Target, a helix-turn-helix domain-containing protein from Alteromonas: MKNEHQKNSLESTYVDLINSKQLSQSELRLYIIIYSSSQEAFANGQLYSPSQEALGHILGCSQPQISRGLKKLSELGLIDYKDYRHNGAKLCIPVKPESAAKILSLH

Starting minibinder: QLRINAVQAGFALFDLLQPGMTPSQLSKARDVVINALFEAFPDEDENNFKPKDSPEGLKKLEELMEKVRKALEAIRAAQ

Predicted starting complex, target first:
């Protein structure tokens, strides 16, 4: 039978993300902040380059915790976080939430 | 609008074509979008990736998006 989530709504997507056992609460919050912030940047014609210090302030996490979270999200394929411009500022590009939920559901 | 920018358009294509891609394919897809943007807008003084408001600028955007779309579909098909 085909995947019943072919009609995934926004509510179903976020329920799937919340119920994922692969992310801690802080890692889930980090992904959500990254996706939201990247969409705002793209809408303004800008690539998204978050400061890890700024993310830590937003999430109430130390910079080392943010760094580990970014690495885990990247290893799972939910984001790439890479110095595409070779200027020391890394760009961060998330997959959309529906893709993130699907990736997490496969594990 | 209003003022369509290449970043918004490129990542709209990325979002549209994500279904069915593995994490490795998604990584390649991101590289395609980023490399296309910097190839088309190489001037470091232009930070917003907006095409010129002219027939030439709009044609450049259309050509860029078609190139990106084809490359993303090729990634998805390659397995």
């Amino acid at each position: 039978m085909k995947n019943e989530h072919q009609k995934n709504s926004l509510e179903s997507t976020y329920v799937d993300l919340i119920n994922s056992k692969q992310l801690s609460q802080s890692e889930l919050r980090l992904y959500i902040i990254i996706y939201s912030s990247s969409q705002e940047a793209f809408a303004n014609g800008q690539l998204y380059s978050p400061s890890q210090e700024a993310l830590g302030h937003i999430l109430g996490c130390s910079q080392p915790q943010i760094s580990r979270g970014l690495k885990k999200l990247s290893e799972l394929g939910l984001i790439d976080y890479k110095d595409y411009r070779h200027n020391g500022a890394k760009l961060c590009i998330p997959v959309k939430p529906e893709s993130a939920a699907k990736i997490l559901s496969l594990h | 609008q209003l003022r369509i920018n290449a970043v918004q358009a490129g990542f709209a294509l990325f979002d549209l074509l994500q279904p069915g891609m593995t994490p490795s394919q998604l990584s390649k897809a991101r590289d395609v979008v980023i490399n296309a943007l910097f190839e088309a807008f190489p001037d470091e003084d232009e930070n917003n990736f907006k095409p010129k408001d002219s027939p030439e600028g709009l044609k450049k955007l259309e050509e860029l998006m078609e190139k990106v779309r084809k490359a993303l579909e090729a990634i998805r098909a390659a397995q």

All structures and outcomes described here come from computational prediction, and none has been measured.

## Trial 1: Leu26 and Arg30

Leucine 26 changes to tryptophan and arginine 30 to lysine, both in helix 2 of the starting design, the first template. Leu26 rests on the target's Val95. Arg30 lies against the target's Asp80 and Ile93, forming a salt bridge with the former and a hydrogen bond to the latter's backbone.

Predicted binding is weaker. Lys30 keeps the arginine's contacts and Trp26 also reaches the target's Ser99 and Ile103, but the binder's Asp15 leaves the target's Lys96 and its Phe11 leaves Leu47. The bulky indole may shift the binder, although either substitution could be responsible.

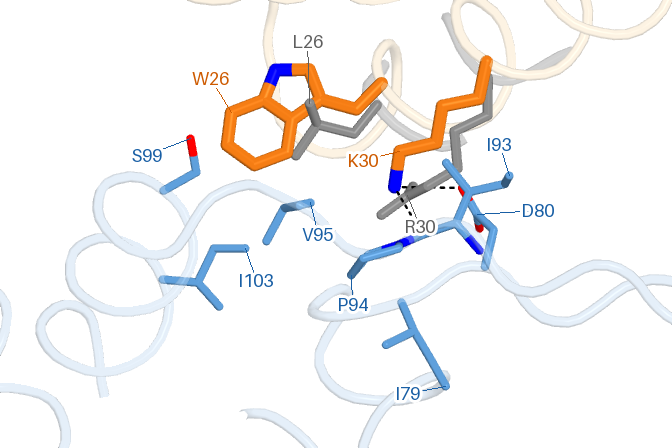
Leucine 26 to tryptophan and arginine 30 to lysine near the target's Asp80, Ile93 and Val95, with old side chains gray, new ones orange and target residues blue. Here and below, any dashes link polar atoms that lie close in one sampled model; some don't hold up in repeat predictions, and the text doesn't count them.

## Trial 2: Asp15

In helix 1, aspartate 15 becomes asparagine. The aspartate lies against the target's Lys96 and hydrogen-bonds to it through its own backbone.

The substitution is predicted to be beneficial, and this design becomes the template. Asn15 keeps both interactions and adds a hydrogen bond to the target's Gln39. An amide can donate as well as accept hydrogen bonds and is cheaper to desolvate than a carboxylate, which may explain its advantage even beside a lysine.

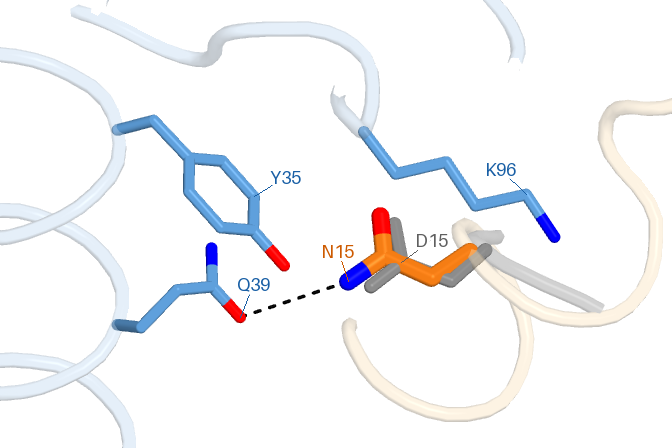
Aspartate 15 to asparagine, with the target's Tyr35, Gln39 and Lys96.

## Trial 3: Val7 and Phe38

Valine 7 goes to leucine and phenylalanine 38 to leucine. Val7, in helix 1, sits against the target's Phe42, Gly45 and Leu47, while Phe38, in helix 2, touches the target's Leu47 and Arg85.

The predicted effect is strongly negative, and the binder cannot be placed reliably. Both positions remain hydrophobic, so shape probably matters around the target's Leu47, though the two effects cannot be separated.

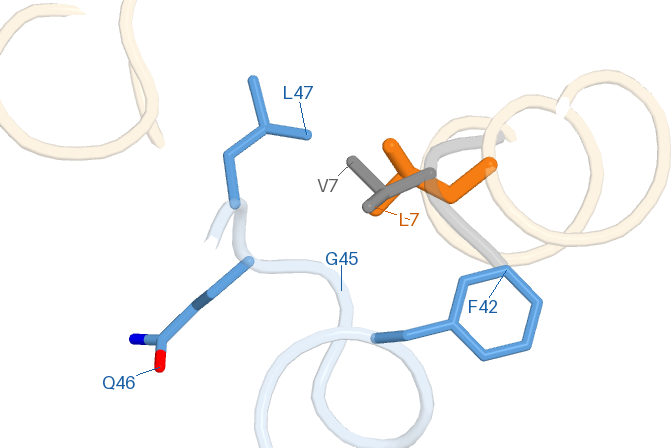
Valine 7 to leucine, with the target's Phe42, Gly45 and Leu47.

## Trial 4: Asn15 and Asp31

This trial changes asparagine 15 back to aspartate and aspartate 31 to tryptophan. Asn15 links the target's Gln39 and Lys96, and Asp31, in helix 2, forms a salt bridge with the target's Lys82.

Binding is predicted to be weaker. Asp15 still touches Lys96 but loses the hydrogen bonds, and Trp31 trades the salt bridge for packing on the target's Tyr84. Undoing trial 2 probably accounts for some of the loss, leaving the tryptophan's share uncertain.

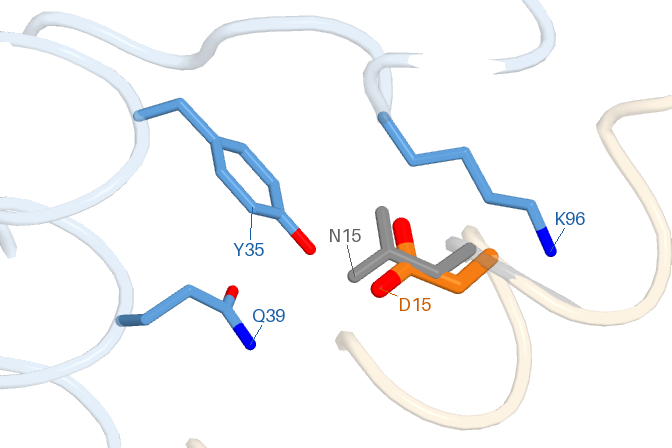
Asparagine 15 to aspartate, with the target's Tyr35, Gln39 and Lys96.

## Trial 5: Val7 and Phe49

Valine 7 to alanine is paired with phenylalanine 49 to valine. Val7 and the loop residue Phe49 both touch the target's Leu47, and Val7 also meets Phe42 and Gly45.

Together they are predicted to be highly deleterious, leaving no dependable binding arrangement. Shrinking both side chains plausibly strips too much nonpolar surface from the same patch.

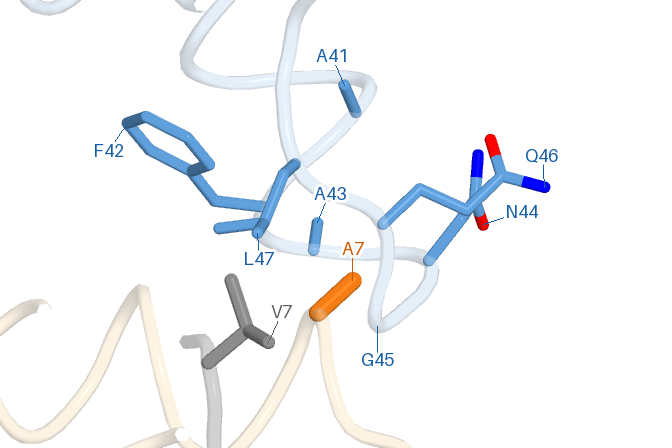
Valine 7 to alanine, laid onto the template's pose beside the target's Phe42, Gly45 and Leu47.

## Trial 6: Phe11 and Arg30

Phenylalanine 11 becomes glutamate and arginine 30 becomes glutamine. From helix 1, Phe11 contacts the target's Phe42, Leu47 and Ile93. Arg30 lies along the target's Asp80, Tyr84 and Ile93, with its salt bridge and its hydrogen bond to the backbone.

Predicted binding is much weaker, and the geometry of the complex is uncertain. Glutamate would put a charge among hydrophobic side chains, while glutamine cannot form a salt bridge. Either could be costly.

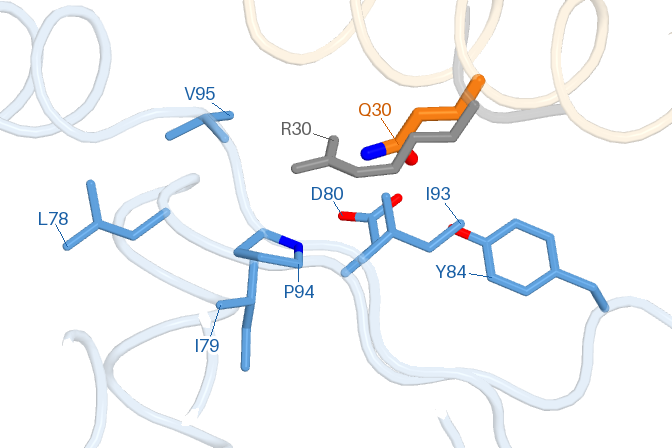
Arginine 30 to glutamine, laid onto the template's pose near the target's Asp80, Tyr84 and Ile93.

## Trial 7: Asn5 and Val7

The substitutions are asparagine 5 to lysine and valine 7 to histidine. Asn5, in the loop before helix 1, hydrogen-bonds to the backbone of the target's Ala43 and touches Gly45. Val7 fits against the target's Phe42, Gly45 and Leu47.

The pair has a large negative predicted effect, and no trustworthy complex emerges. Larger, polar side chains may be hard to fit so near the target's backbone. Val7 has so far changed only alongside other residues, so its own importance remains an inference.

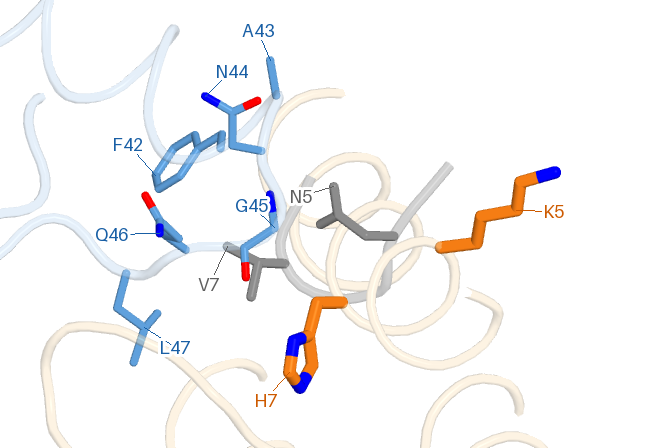
Asparagine 5 to lysine and valine 7 to histidine, with the target's Phe42, Ala43, Gly45 and Leu47.

## Trial 8: Gln8 and Asp45

Glutamine 8 is changed to alanine and aspartate 45 to methionine. Gln8, in helix 1, leans on the target's Ala43, whereas Asp45, in helix 3, makes no lasting contact with the target.

Predicted binding is stronger, and both substitutions pass into the new template. Ala8 only grazes the target's Phe42, while Met45 packs against Leu47, which the binder's Phe49 no longer touches. The binder's Asp31 and Lys50 now reach the target's Tyr84 and Gly45, respectively, though Asn5 leaves that glycine. A flexible nonpolar chain plausibly suits Leu47 better than a carboxylate does, but the alanine may also contribute.

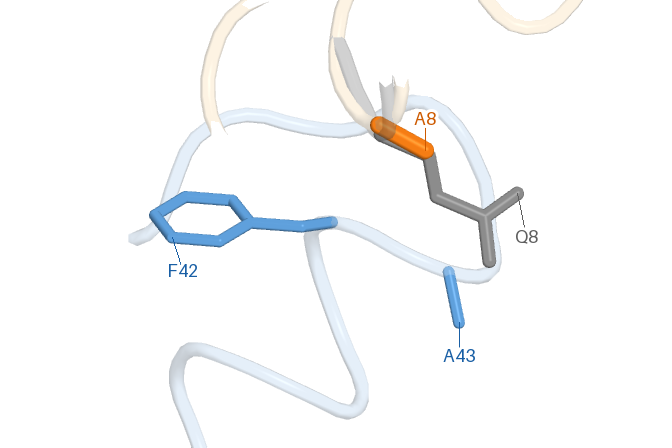
Glutamine 8 to alanine, with the target's Phe42 and Ala43.

## Trial 9: Arg30 and Lys50

Arginine 30 goes to glutamine and lysine 50 to arginine. In this template Arg30 packs along the target's Asp80, Tyr84 and Ile93 and hydrogen-bonds to the Ile93 backbone, without a persistent salt bridge. Lys50, in a loop, touches the target's Gly45.

The combination is predicted to be strongly deleterious. Gln30 keeps the hydrogen bond but loses Tyr84, and Arg50 finds no stable partner. The target's Asp80 loses its hydrogen bond to the binder's Ser27 and now lies close to the binder's Asp31. Arg30 may have been offsetting repulsion between these acids, although position 50 could share the cost.

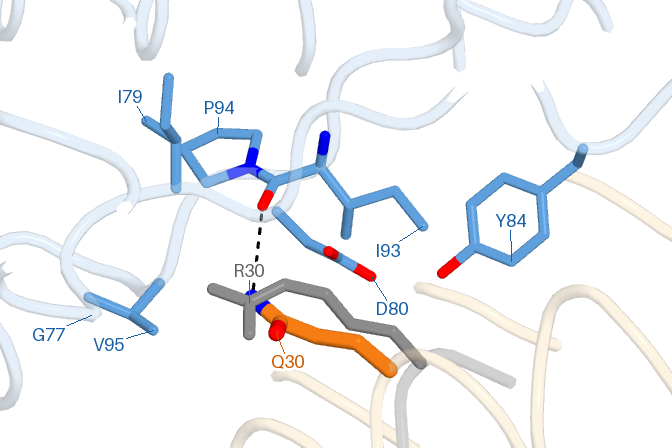
Arginine 30 to glutamine, with the target's Asp80, Tyr84 and Ile93.

## Trial 10: Ile4

Isoleucine 4, in the binder's N-terminal loop, is shortened to valine. The isoleucine has no sustained contact with the target.

The predicted effect is negative. Valine makes no sustained contact either, so the contacts do not explain the result.

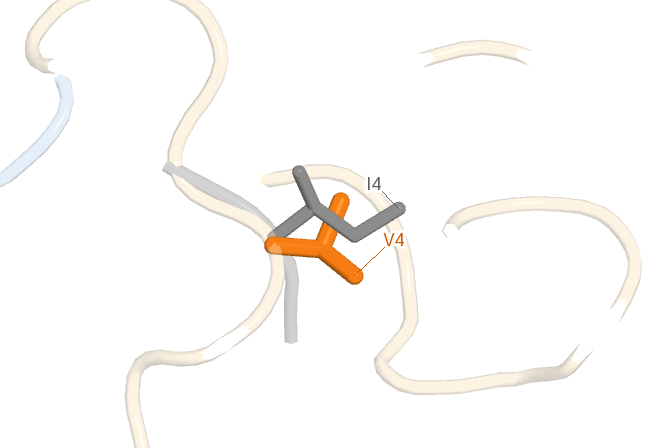
Isoleucine 4 to valine, with no target residue close enough to be drawn.

## Trial 11: Gln18

Glutamine 18 becomes tryptophan in the loop after helix 1. The glutamine packs against the target's Val95 and Lys96 and hydrogen-bonds to Ser99 and the Lys96 backbone.

Binding is predicted to be far weaker, with no well-defined placement of the binder. A large, rigid indole probably cannot reproduce the hydrogen bonds of a slender amide, and it may crowd the site.

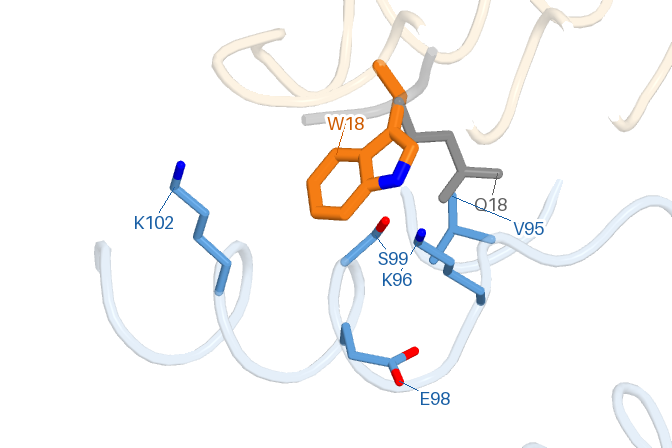
Glutamine 18 to tryptophan, with the target's Val95, Lys96 and Ser99.

## Trial 12: Phe38

Phenylalanine 38 is enlarged to tryptophan. The phenyl ring rests against the target's Leu47 and Arg85.

This substitution is predicted to be highly deleterious. Trp38 touches the same residues, and the binder's Ala8 even gains a backbone-to-backbone hydrogen bond with the target's Phe42, so the contacts leave the loss unexplained. With leucine also faring badly, albeit in a pair, the site may be selective for phenylalanine's shape.

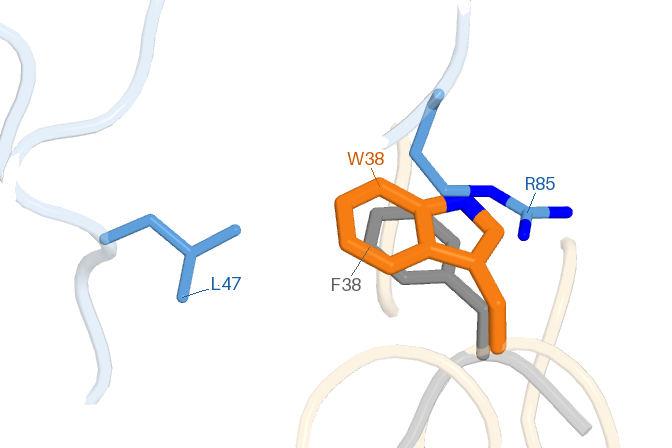
Phenylalanine 38 to tryptophan, with the target's Leu47 and Arg85.

## Trial 13: Arg30

Arginine 30 changes to asparagine. The arginine spans the target's Asp80, Tyr84 and Ile93 and hydrogen-bonds to the Ile93 backbone.

Predicted binding is much weaker. Asn30 hydrogen-bonds to Asp80 and still touches Ile93, but loses Tyr84 and the bond to the backbone. The binder's Asp31 also slips off Tyr84, and its Asn15 stops packing on the target's Lys96. Length and positive charge both seem useful here, consistent with the glutamine variants and the milder loss in the lysine-containing design.

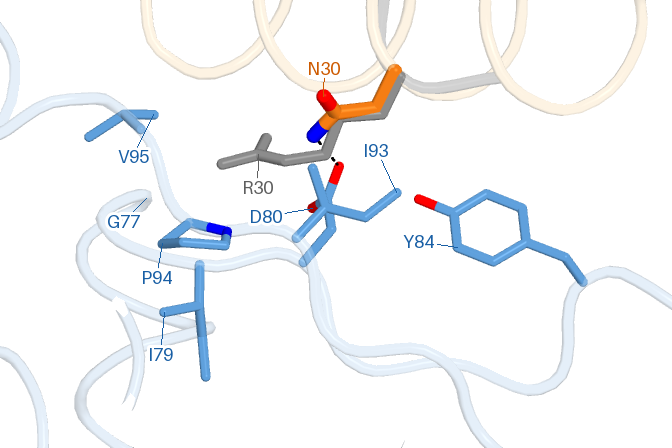
Arginine 30 to asparagine, with the target's Asp80, Tyr84 and Ile93.

## Trial 14: Met45

The binder's methionine 45 goes to valine. The methionine extends from helix 3 to the target's Leu47.

The effect on predicted binding is negative. Val45 makes no lasting contact, and although the binder's Phe49 returns to Leu47, its Arg30 and Asp31 leave the target's Tyr84 and its Phe14 leaves Ile93. Valine is probably too short and is less suited to a helix. This supports a role for methionine in the gain of trial 8.

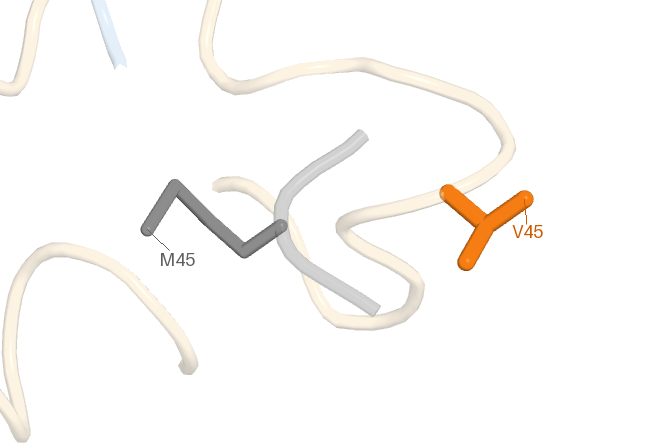
Methionine 45 to valine, with the template laid onto the new pose and no target residue close enough to be drawn.

## Trial 15: Asn15

Asparagine 15 is replaced by serine. The asparagine hydrogen-bonds to the target's Gln39, packs on Lys96 and bonds to that lysine through its own backbone.

A large negative effect is predicted, and the binder's position becomes uncertain. Serine may be too short to bridge these partners. Since aspartate also does less well, the site appears to favor both the reach and the amide of asparagine.

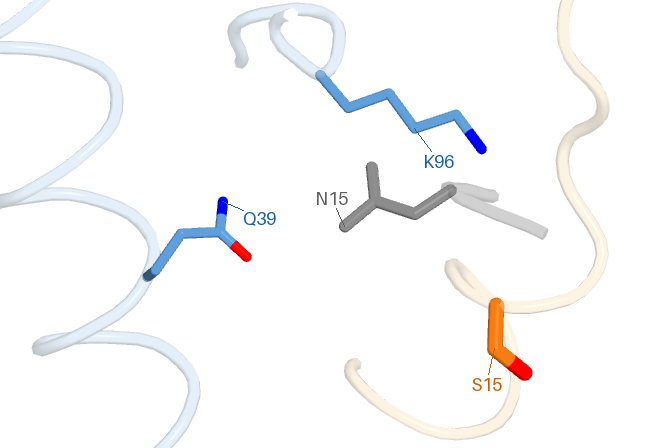
Asparagine 15 to serine, laid onto the template's pose beside the target's Gln39 and Lys96.

## Trial 16: Asn5

Asparagine 5 is trimmed to alanine. In this template the asparagine hydrogen-bonds to the target's backbone at Phe42 and Ala43.

The substitution is predicted to be strongly deleterious. Ala5 holds no steady contact, and the binder's Lys50 leaves the target's Gly45. The binder's Arg3 and Ile4 make new contacts around the target's Asn44 and Gly45, but these apparently cannot replace an amide anchored at the end of the target's helix.

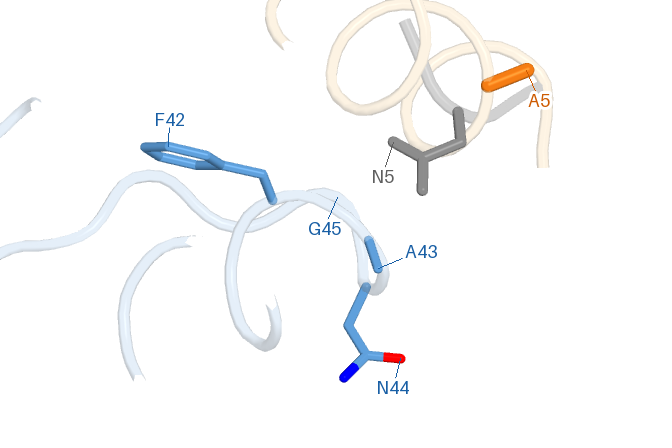
Asparagine 5 to alanine, with the target's Phe42, Ala43, Asn44 and Gly45.

## Trial 17: Leu26

Leucine 26 becomes asparagine in helix 2. The leucine packs against the target's Val95.

Predicted binding is far weaker, and the complex has no reliable arrangement. A polar amide is probably a poor partner for valine and may also destabilize the helix. Tryptophan gave no benefit in the paired substitution of trial 1, which suggests that a medium-sized hydrophobic residue suits this site.

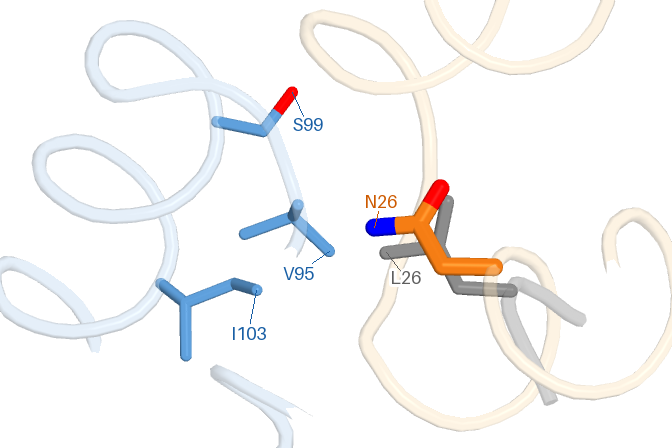
Leucine 26 to asparagine, laid onto the template's pose near the target's Val95, Ser99 and Ile103.

## What the predictions favor

The best design is the template from trial 8, carrying glutamine 8 to alanine, aspartate 15 to asparagine and aspartate 45 to methionine. Its interface is modelled with confidence, and its predicted binding is much stronger than that of the starting design.

Final sequence: QLRINAVAAGFALFNLLQPGMTPSQLSKARDVVINALFEAFPDEMENNFKPKDSPEGLKKLEELMEKVRKALEAIRAAQ

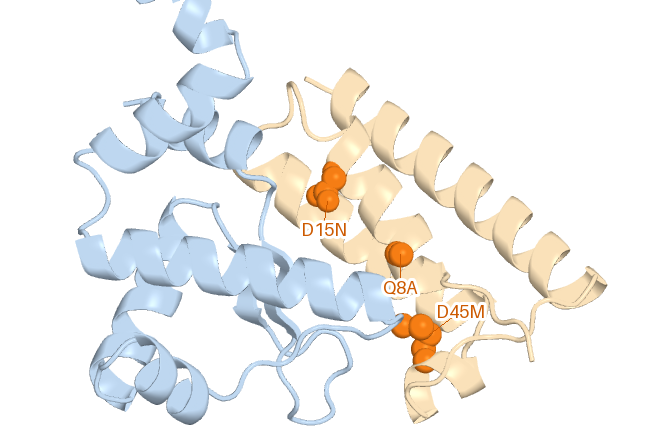
The final complex, with the target pale blue, the binder pale orange and the substituted Ala8, Asn15 and Met45 as orange spheres.

The predictions favor close-fitting nonpolar cover for the target's Phe42, Leu47 and Ile93. The binder supplies it through Val7, Phe11, Phe38 and a long, flexible Met45, with Leu26 covering the target's Val95. The evidence for Val7 and Phe11 comes only from paired substitutions, and the binder's Phe14 and Ile34 join this surface but are untested.

Around that core, the predictions favor amides on the binder: Asn5 for the target's backbone at Phe42 and Ala43, Asn15 for its Gln39 and Lys96, and Gln18 for its Lys96 backbone and Ser99. They also favor a long, positive Arg30 across the target's Asp80, Tyr84 and Ile93, flanked by the binder's Ser27, which hydrogen-bonds to Asp80, and Asp31, which pairs with the target's Lys82.

The changes to avoid, on these predictions, are polar or charged groups on the hydrophobic patches, shorter side chains at binder positions 5, 15, 30 and 45, and tryptophan at 18 or 38. Added bulk and added contacts are no guarantee of stronger predicted binding, which appears to depend on each side chain matching its site in length, shape and polarity.